# Antibody mutants against a FeoB-type G domain

The target is a FeoB-type G domain-containing protein from unclassified Candidatus Altiarchaeales, possibly just one domain of it. The site comprises its N-terminal segment, nearby strands and loops, and the end of a helix.

Target: MRCKMFKILLMGNPNVGKSVVFSRLTGANVVVSNYPGTTVDYTKGYMKIGGEEAEVIDVPGTFSLEPKDVAEEIALRMLKEEKPDVVIDVIDATKLERGLYLAFEIMERFNYPLIIDLNMWDMAVSKGIEIDLKKLREILGIPVIPTVAISGEGIKELTDMEKIKKVIMAKEKRPMHEHLGEILRRIDEEVVKNA

Starting antibody Fv: VH: EVQLVQSGAEVKKPGESLKISCKGSGYDFTDAYIGWVRQMPGKGLEWMGIINPLTSSTRYSPSFQGQVTISADKSISTAYLQWSSLKASDTAMYYCARYGGSYSSKDDEDYWGQGTLVTVSS VL: QSVLTQPPSVSGAPGQRVTISCTGSSSNMGDGNDVHWYQQLPGTAPKLLIYGNNKRPSGVPDRFSGSKSGTSASLAITGLQSEDEADYYCQSEDNRQIAAVFGGGTKLTVL

A model of the two together, with the target as the first chain:
């Protein structure tokens, strides 16, 4: 028997604090397993969104969706097979451009609703990295939420049902984004200051 | 071997309470949701609801919300379906079933309990 | 009144091909949700026959096949055999009700 569950894929580069974000979202409600036919672990957990249980899958960290190694192959396969309702892409705020490359590959190859978790926000502030969130949101056309996962700051906003509904609605009306190189240039010129 | 074994048939009177069980074995019981399905005599399958045995979170079909209680005890790998006051219209076969997913070898496997016949008559 | 509509019955002779239709709406099949098919032999629990629109579990013969297009799905049975006489149910997810939904069932009679 099968029933659709609200499903979130948690994605991002290695070492962006994604496991801490995952723990903040799911608490103790987690299952660890191996992806079939591999030795790569994946973690699944559960949380509440708008009073309903959602499934959160912690996808192995990857820099791209080009299948150069097993983690990239697993990430691509999960995107194809899991059919998530929302993808949350965790980006290290101190390495914004590097993190956005994966986000754009997801948007170019899939039409899933996407939310950016701009994590390590405290670190970015302490390093004097200024990110114009309003301009970034305008350029990307998707939600961008700053978080400090180790303290829990911003985590509740990350799963705000109103934001999730907006992203789902926009998916039906906004297909693929245009040229990655042009968007990255605009972000470097208009969004990030004093970097 | 993955198995779901349900409690035996029940003969009850209207107004009585009842709790039937579904015990899972051969897998980690908390790895998958357990669903309940009603089949009235000569009728089709009706989805009643599900439970996550790990979190005890439940979801009910609108037709069954407030009519039954779904619960689980993960320490003994058992899910339950419960009525506080049975009606004659509750006469049916009740199945439990394990949910499949899309990226595990278990996702293409189907496991249903054998069914529990509940007869409610005055 | 089932959310998914199936014909109440179909019939065929041994060796023939039969199809069973399943029609949904924009909130289930039309929203990209998969269709699954179950076989219920008399006196037994349902058995998964097709999942993910067209995939067969291990042990299901390739004479069973499924397809889906828009809000319509179909189960095809070729080389019909007497043991195929059963009730067949389609199942999908419904995003509006946030629920699993079944078709009303189709009784297959082998003549």
């Amino acid at each position: 028997m099968r029933c659709k569950m609200f499903k979130i894929l948690l994605m991002g580069n290695p070492n962006v604090g994604k496991s801490v974000v995952f723990s903040r979202l799911t608490g103790a409600n987690v299952v660890v397993s191996n992806y079939p036919g591999t030795t790569v672990d994946y973690t699944k957990g559960y949380m509440k969104i708008g009073g309903e249980e959602a499934e959160v899958i912690d996808v192995p960290g990857t820099f791209s969706l080009e299948p150069k190694d097993v983690a990239e192959e697993i990430a691509l396969r999960m995107l194809k097979e899991e059919k998530p309702d929302v993808v949350i892409d965790v980006i290290d705020a101190t390495k914004l451009e590097r993190g956005l490359y994966l986000a754009f590959e997801i948007m170019e190859r899939f039409n899933y609703p996407l939310i950016i978790d701009l994590n390590m926000w405290d670190m970015a502030v302490s390093k004097g990295i200024e990110i114009d969130l309003k301009k970034l949101r305008e350029i990307l056309g998707i939600p961008v939420i700053p978080t400090v996962a180790i303290s829990g700051e911003g985590i509740k906003e990350l799963t705000d049902m109103e934001k999730i509904k907006k992203v789902i609605m926009a998916k039906e009306k906004r297909p693929m984004h245009e040229h990655l190189g042009e968007i990255l240039r605009r972000i470097d010129e208009e969004v990030v200051k004093n970097a | 071997e993955v198995q779901l074994v349900q409690s035996g048939a029940e003969v009850k009177k209207p107004g009585e309470s009842l709790k039937i069980s579904c015990k899972g074995s051969g897998y980690d019981f908390t790895d998958a949701y357990i669903g309940w399905v009603r089949q009235m005599p000569g009728k089709g399958l009706e989805w009643m609801g599900i439970i996550n045995p790990l979190t005890s979170s439940t979801r009910y079909s609108p037709s069954f919300q407030g009519q039954v209680t779904i619960s689980a005890d993960k320490s003994i790998s058992t899910a339950y379906l419960q009525w506080s006051s049975l009606k004659a219209s509750d006469t049916a076969m009740y199945y439990c079933a394990r949910y499949g997913g899309s990226y595990s070898s278990k996702d293409d496997e189907d496991y249903w309990g054998q069914g529990t016949l509940v007869t409610v008559s005055s | 009144q089932s959310v998914l509509t199936q014909p109440p019955s179909v019939s065929g002779a041994p060796g023939q091909r039969v199809t069973i239709s399943c029609t949904g709406s924009s909130s289930n099949m039309g929203d990209g949700n998969d269709v699954h098919w179950y076989q219920q032999l008399p006196g037994t629990a349902p058995k998964l026959l097709i999942y993910g629109n067209n995939k067969r579990p291990s042990g299901v013969p390739d004479r069973f096949s499924g397809s889906k297009s828009g809000t319509s799905a179909s189960l095809a049975i070729t080389g019909l055999q007497s043991e195929d006489e059963a009730d067949y149910y389609c199942q999908s997810e419904d995003n509006r009700q946030i629920a699993a939904v079944f078709g009303g069932g189709t009784k297959l009679t082998v003549l």

All structures here are modelled, and all effects on binding are predicted from them rather than measured. Numbering is sequential along each chain. Antibody residues are marked VH or VL; unmarked residues belong to the target.

## VL Asn33Asp

What does an added negative charge in CDR-L1 do?

The mutation is predicted to be strongly deleterious relative to the start. The asparagine only grazes target Lys4. Aspartate might seem a natural partner for lysine, but the mutant cannot be placed reliably, so the loss is unexplained.

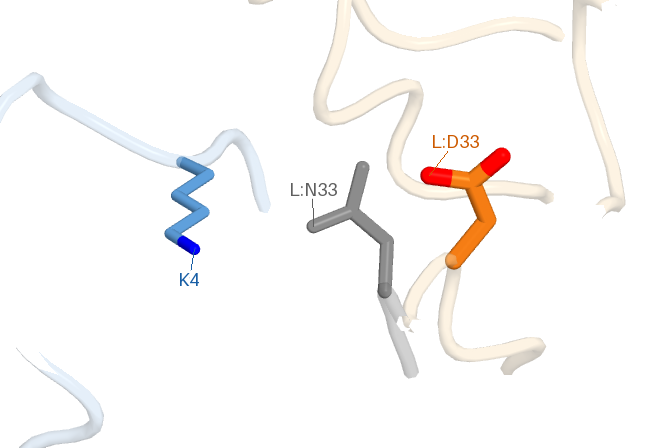
VL Asn33Asp beside target Lys4, with the old side chain gray, the new one orange and the target blue. Only one of the repeated predictions is pictured each time, with dashes for its possible hydrogen bonds; only those that persist from model to model count as bonds in the text.

## VH Thr55Leu

Can leucine replace this CDR-H2 threonine?

It is predicted to weaken binding greatly. Threonine lies against target Asn29 and Tyr46 and hydrogen-bonds to Glu53. No dependable pose emerges with leucine, whose extra bulk and missing hydroxyl are both plausible causes.

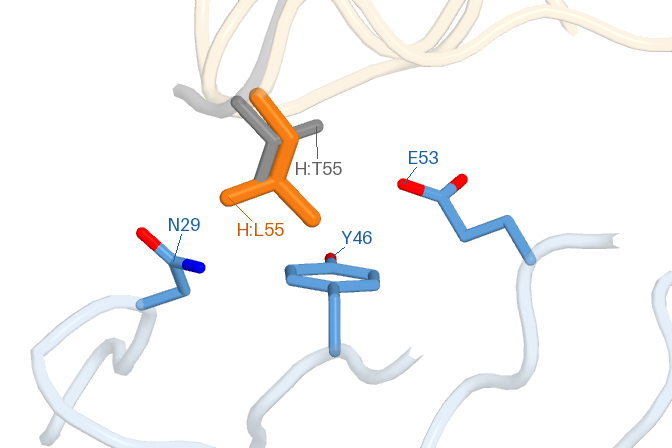
VH Thr55Leu with target Asn29, Tyr46 and Glu53.

## VL Asp34Glu

Does lengthening an acid in CDR-L1 matter?

The change is predicted to be harmful, so the start remains the running best. Aspartate forms a salt bridge with target Lys83. Glutamate keeps the charge but may position it poorly, although the mutant's placement is too uncertain to tell.

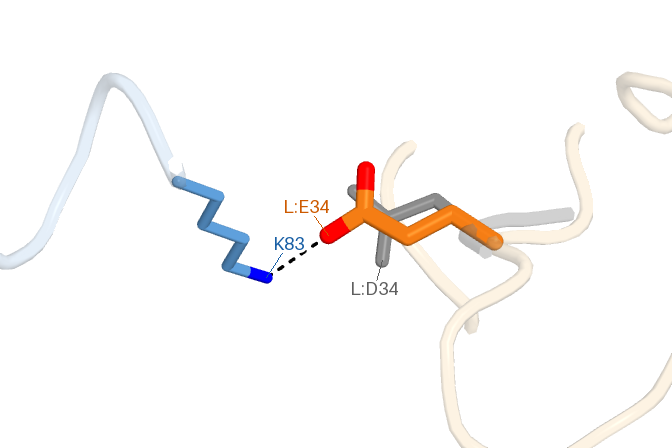
VL Asp34Glu beside target Lys83.

## VH Asp31Asn and VH Gly101Gln

How do new amides in CDR-H1 and CDR-H3 fare?

Together they are predicted to be beneficial, and both are carried forward. VH residue 31 brushes target Val31 and Lys44 either way, and VH residue 101 has no stable contact before or after. VH Asp107 loses a backbone hydrogen bond to Arg2. These contacts do not explain the gain, and neither mutation can be credited alone.

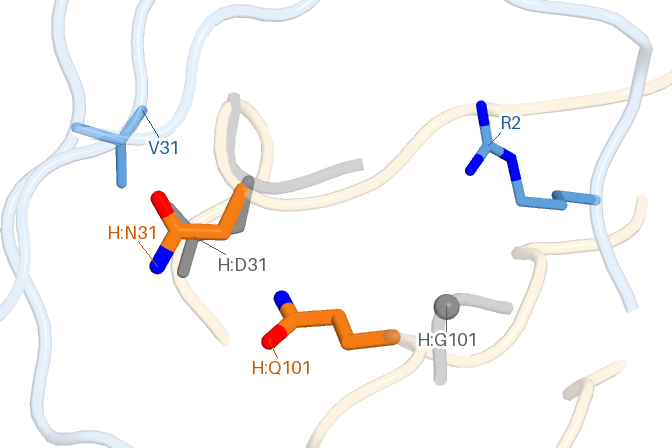
VH Asp31Asn and VH Gly101Gln with target Arg2 and Val31.

## VL Asn95Ser

What follows from a smaller polar residue in CDR-L3?

The effect is predicted to be neutral, and serine is not kept. Neither side chain holds a steady target contact. A hydrogen bond appears between VH Ser102 and target Lys7 without evident benefit.

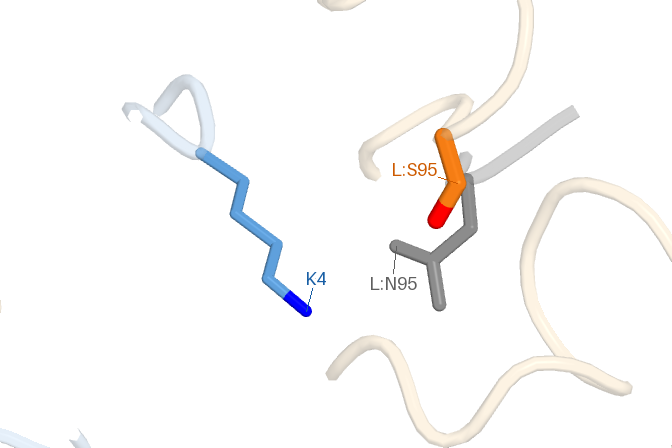
VL Asn95Ser near target Lys4.

## VL Ile98Pro

How does CDR-L3 respond to a rigid proline?

Proline is predicted to be tolerated without gain, so isoleucine stays. Isoleucine has no consistent contact here, whereas proline rests against target Met5. Packing also appears elsewhere at Met1, Val30 and Glu81, so added contact need not mean a better design.

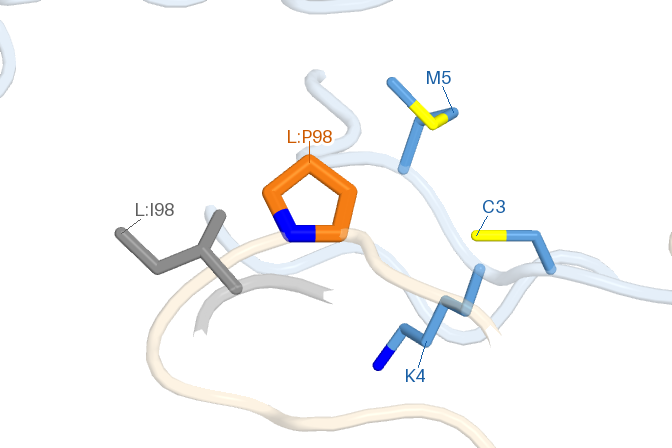
VL Ile98Pro with target Cys3, Lys4 and Met5, the old binder overlaid on the new pose.

## VH Gly100Tyr

What if a CDR-H3 glycine becomes aromatic?

This mutant is predicted to strengthen binding and becomes the running best. Glycine scarcely reaches target Met1; tyrosine makes a backbone-to-backbone hydrogen bond with it and lies against Arg2. VH Arg98 also bonds to the Met1 backbone, VH Asp107 regains its bond to Arg2, and VL Phe102 meets Met1, while VH Arg59 loses its packing against Met5. Aromatic rings pair well with arginine, and replacing flexible glycine may steady the loop around the target's N-terminus.

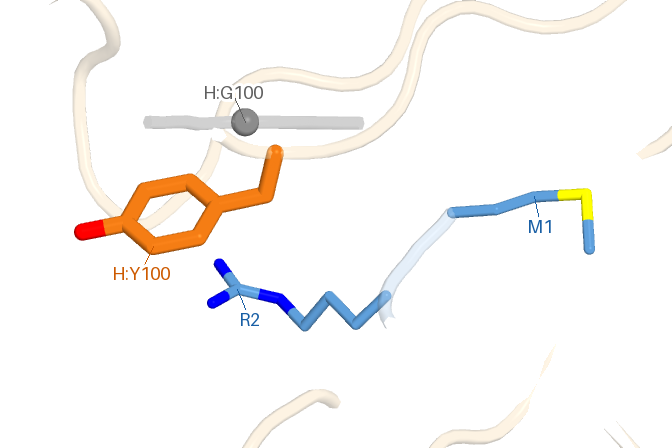
VH Gly100Tyr with target Met1 and Arg2.

## VL Ala100Tyr

And what does tyrosine do in CDR-L3?

Here it is predicted to be severely damaging. Alanine lightly touches target Met1 and Arg2, and the mutant yields no trustworthy complex. The large ring may crowd the space that receives the N-terminus.

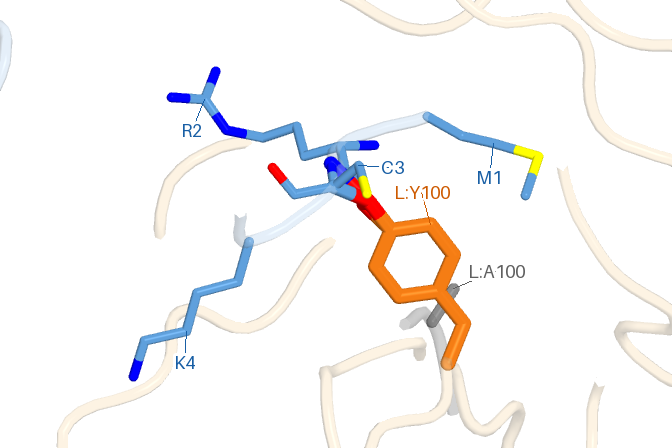
VL Ala100Tyr with target Met1 through Lys4.

## VH Gln101Asn

Does shortening this CDR-H3 amide make a difference?

Asparagine is predicted to be deleterious. In the running best, glutamine now hydrogen-bonds to target Lys44, but so does its replacement. The shorter reach may give poorer geometry, though the contacts reveal no cause.

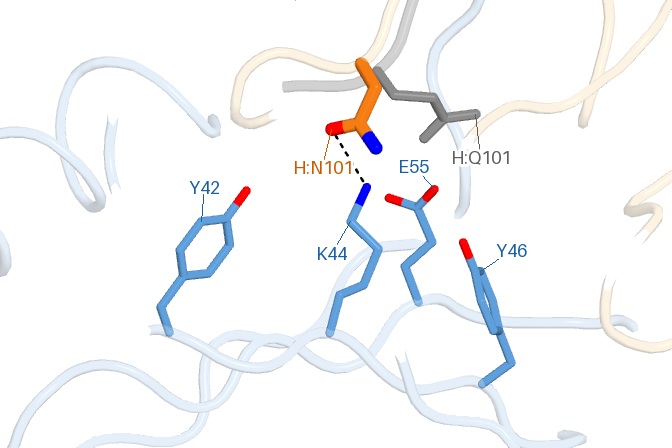
VH Gln101Asn with target Tyr42, Lys44, Tyr46 and Glu55.

## VH Thr55Ile and VH Tyr99Trp

What comes of larger, more hydrophobic residues in CDR-H2 and CDR-H3?

The pair is predicted to be very harmful. Threonine contacts target Asn29 and Tyr46 and bonds to Glu53, while tyrosine spans Met1, Arg2 and Cys3. The mutant has no convincing pose. Isoleucine, like leucine earlier, lacks the hydroxyl, but tryptophan's bulk could also be responsible.

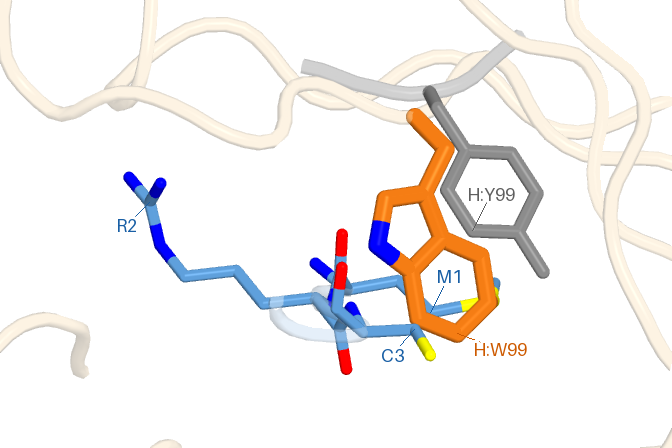
VH Tyr99Trp with target Met1, Arg2 and Cys3.

## VH Ile50Trp and VH Leu54Trp

How does CDR-H2 fare with two tryptophans?

They are predicted to weaken binding sharply. VH residue 50 goes from no stable contact to skimming target Glu53. VH residue 54 keeps Asn29 and Tyr46, adds Val30 and Val31, and hydrogen-bonds to the Val30 backbone. However, VH Tyr99 loses its packing against Arg2. The bulk may disturb the overall fit, with either mutation at fault.

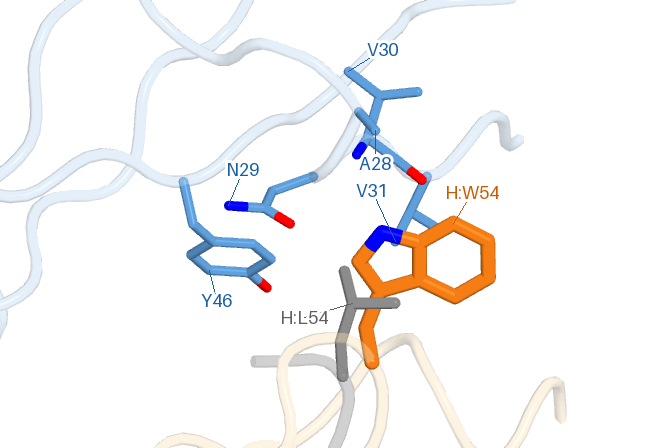
VH Leu54Trp with target Asn29, Val30, Val31 and Tyr46.

## VL His36Gln

Can glutamine stand in for this CDR-L1 histidine?

The swap is predicted to be damaging. Histidine sits against target Arg2, which glutamine hardly reaches. VH Arg98 and VH Tyr100 lose their backbone bonds to Met1, and VH Ala97 loses its packing there. New contacts elsewhere with Met1, Cys3 and Lys4 apparently fail to compensate, suggesting that the ring helps seat the N-terminus.

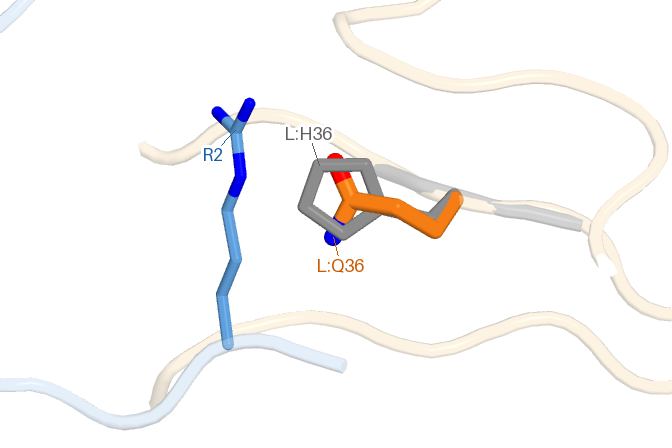
VL His36Gln beside target Arg2, the old binder overlaid on the new pose.

## VH Tyr103Arg

What does a positive charge do at this CDR-H3 position?

Arginine is predicted to be harmful. Tyrosine leans on target Tyr42; arginine instead meets Glu81 and approaches the like-charged Lys83. Contacts around the N-terminus reshuffle, and VH Ser102 loses its hydrogen bond to Glu82. Lost aromatic packing is a plausible cost, perhaps compounded by repulsion.

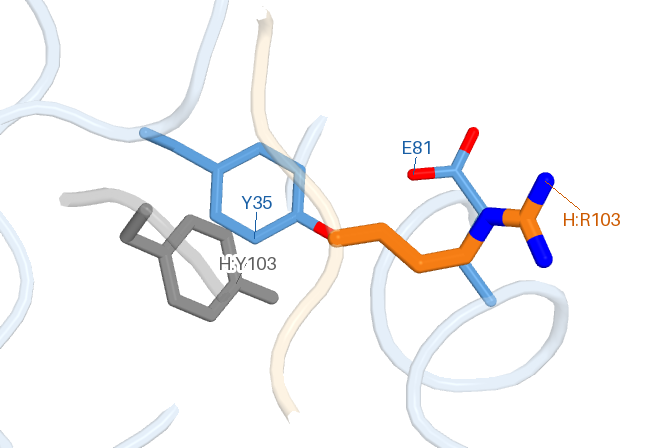
VH Tyr103Arg with target Tyr35 and Glu81, the old binder overlaid on the new pose.

## VH Tyr103Glu

What about a negative charge there?

Glutamate, too, is predicted to be deleterious. It contacts target Lys83 in place of Tyr42, while VH Gln101 picks up Met5. Since both charges lose ground, the missing ring is the likelier common cause.

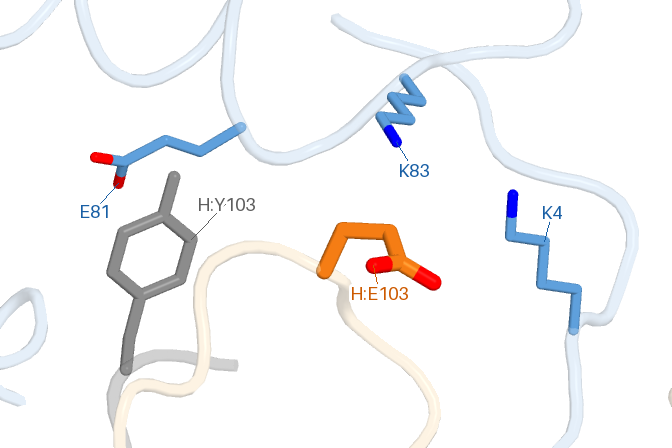
VH Tyr103Glu with target Lys4, Glu81 and Lys83, the old binder overlaid on the new pose.

## VH Asp28Thr

What happens when this CDR-H1 acid becomes threonine?

The mutation is predicted to be advantageous and joins the running best. Neither residue touches the target consistently, so direct contacts offer no explanation. A change in charge or loop shape might contribute.

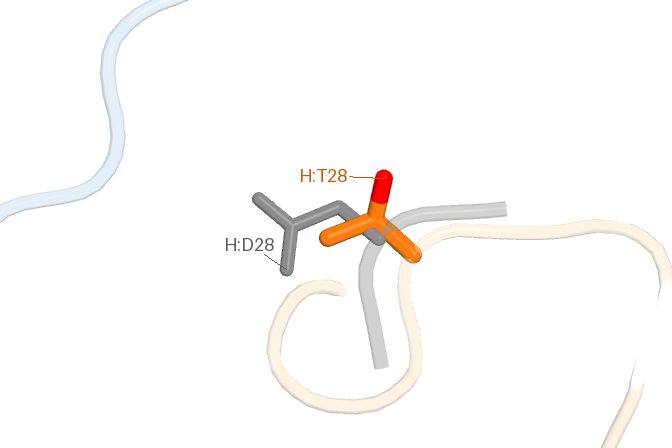
VH Asp28Thr, with no target residue near enough to draw.

## VH Asn52Ser and VH Leu54Ile

How do two conservative CDR-H2 mutations fare together?

The combination is predicted to be highly damaging. Asparagine contacts target Tyr46 and hydrogen-bonds to Glu53; leucine fits against Asn29, Val30 and Tyr46. The mutant's pose is unresolved. Serine may be too short for the bond, or isoleucine's branching may fit badly.

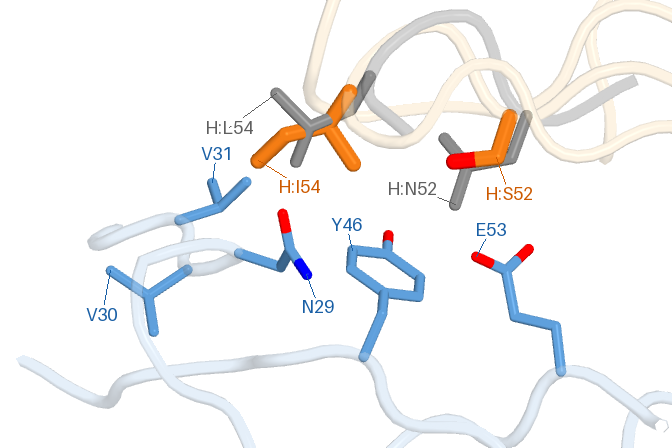
VH Asn52Ser and VH Leu54Ile with target Asn29, Val30, Tyr46 and Glu53.

## The best design and what the target wants

The best design carries VH Asp28Thr, VH Asp31Asn, VH Gly100Tyr and VH Gly101Gln. It is predicted to bind far better than the start, with moderate confidence in the modelled interface.

Its sequence: VH: EVQLVQSGAEVKKPGESLKISCKGSGYTFTNAYIGWVRQMPGKGLEWMGIINPLTSSTRYSPSFQGQVTISADKSISTAYLQWSSLKASDTAMYYCARYYQSYSSKDDEDYWGQGTLVTVSS VL: QSVLTQPPSVSGAPGQRVTISCTGSSSNMGDGNDVHWYQQLPGTAPKLLIYGNNKRPSGVPDRFSGSKSGTSASLAITGLQSEDEADYYCQSEDNRQIAAVFGGGTKLTVL

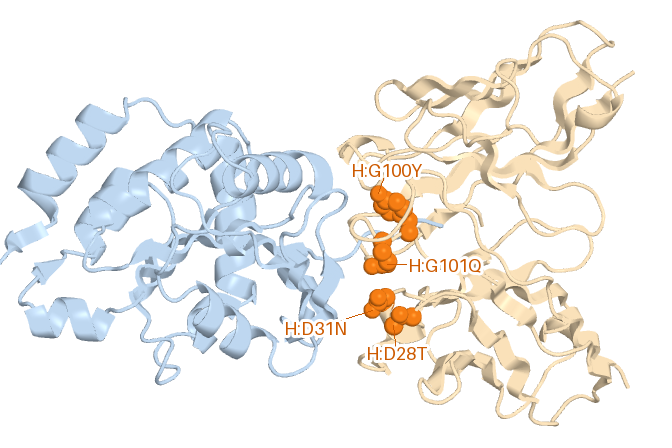
The final complex, with the target pale blue, the binder pale orange and the mutated side chains as orange spheres.

The predictions favor a close fit around target Met1, Arg2 and Cys3: rings at VH Tyr99, VH Tyr100 and VL His36, backbone hydrogen bonds from CDR-H3, and a small residue at VL Ala100. Around target Tyr46 and Glu53, they favor the compact hydrogen-bond donors VH Asn52 and VH Thr55 beside the aliphatic VH Leu54.

Elsewhere they prefer aromatic VH Tyr103 against Tyr42, the longer amide VH Gln101 toward Lys44, and uncharged VH Thr28. They argue against bulkier hydrophobic residues in CDR-H2, either charge at VH position 103, and an added or lengthened acid at VL positions 33 and 34, respectively.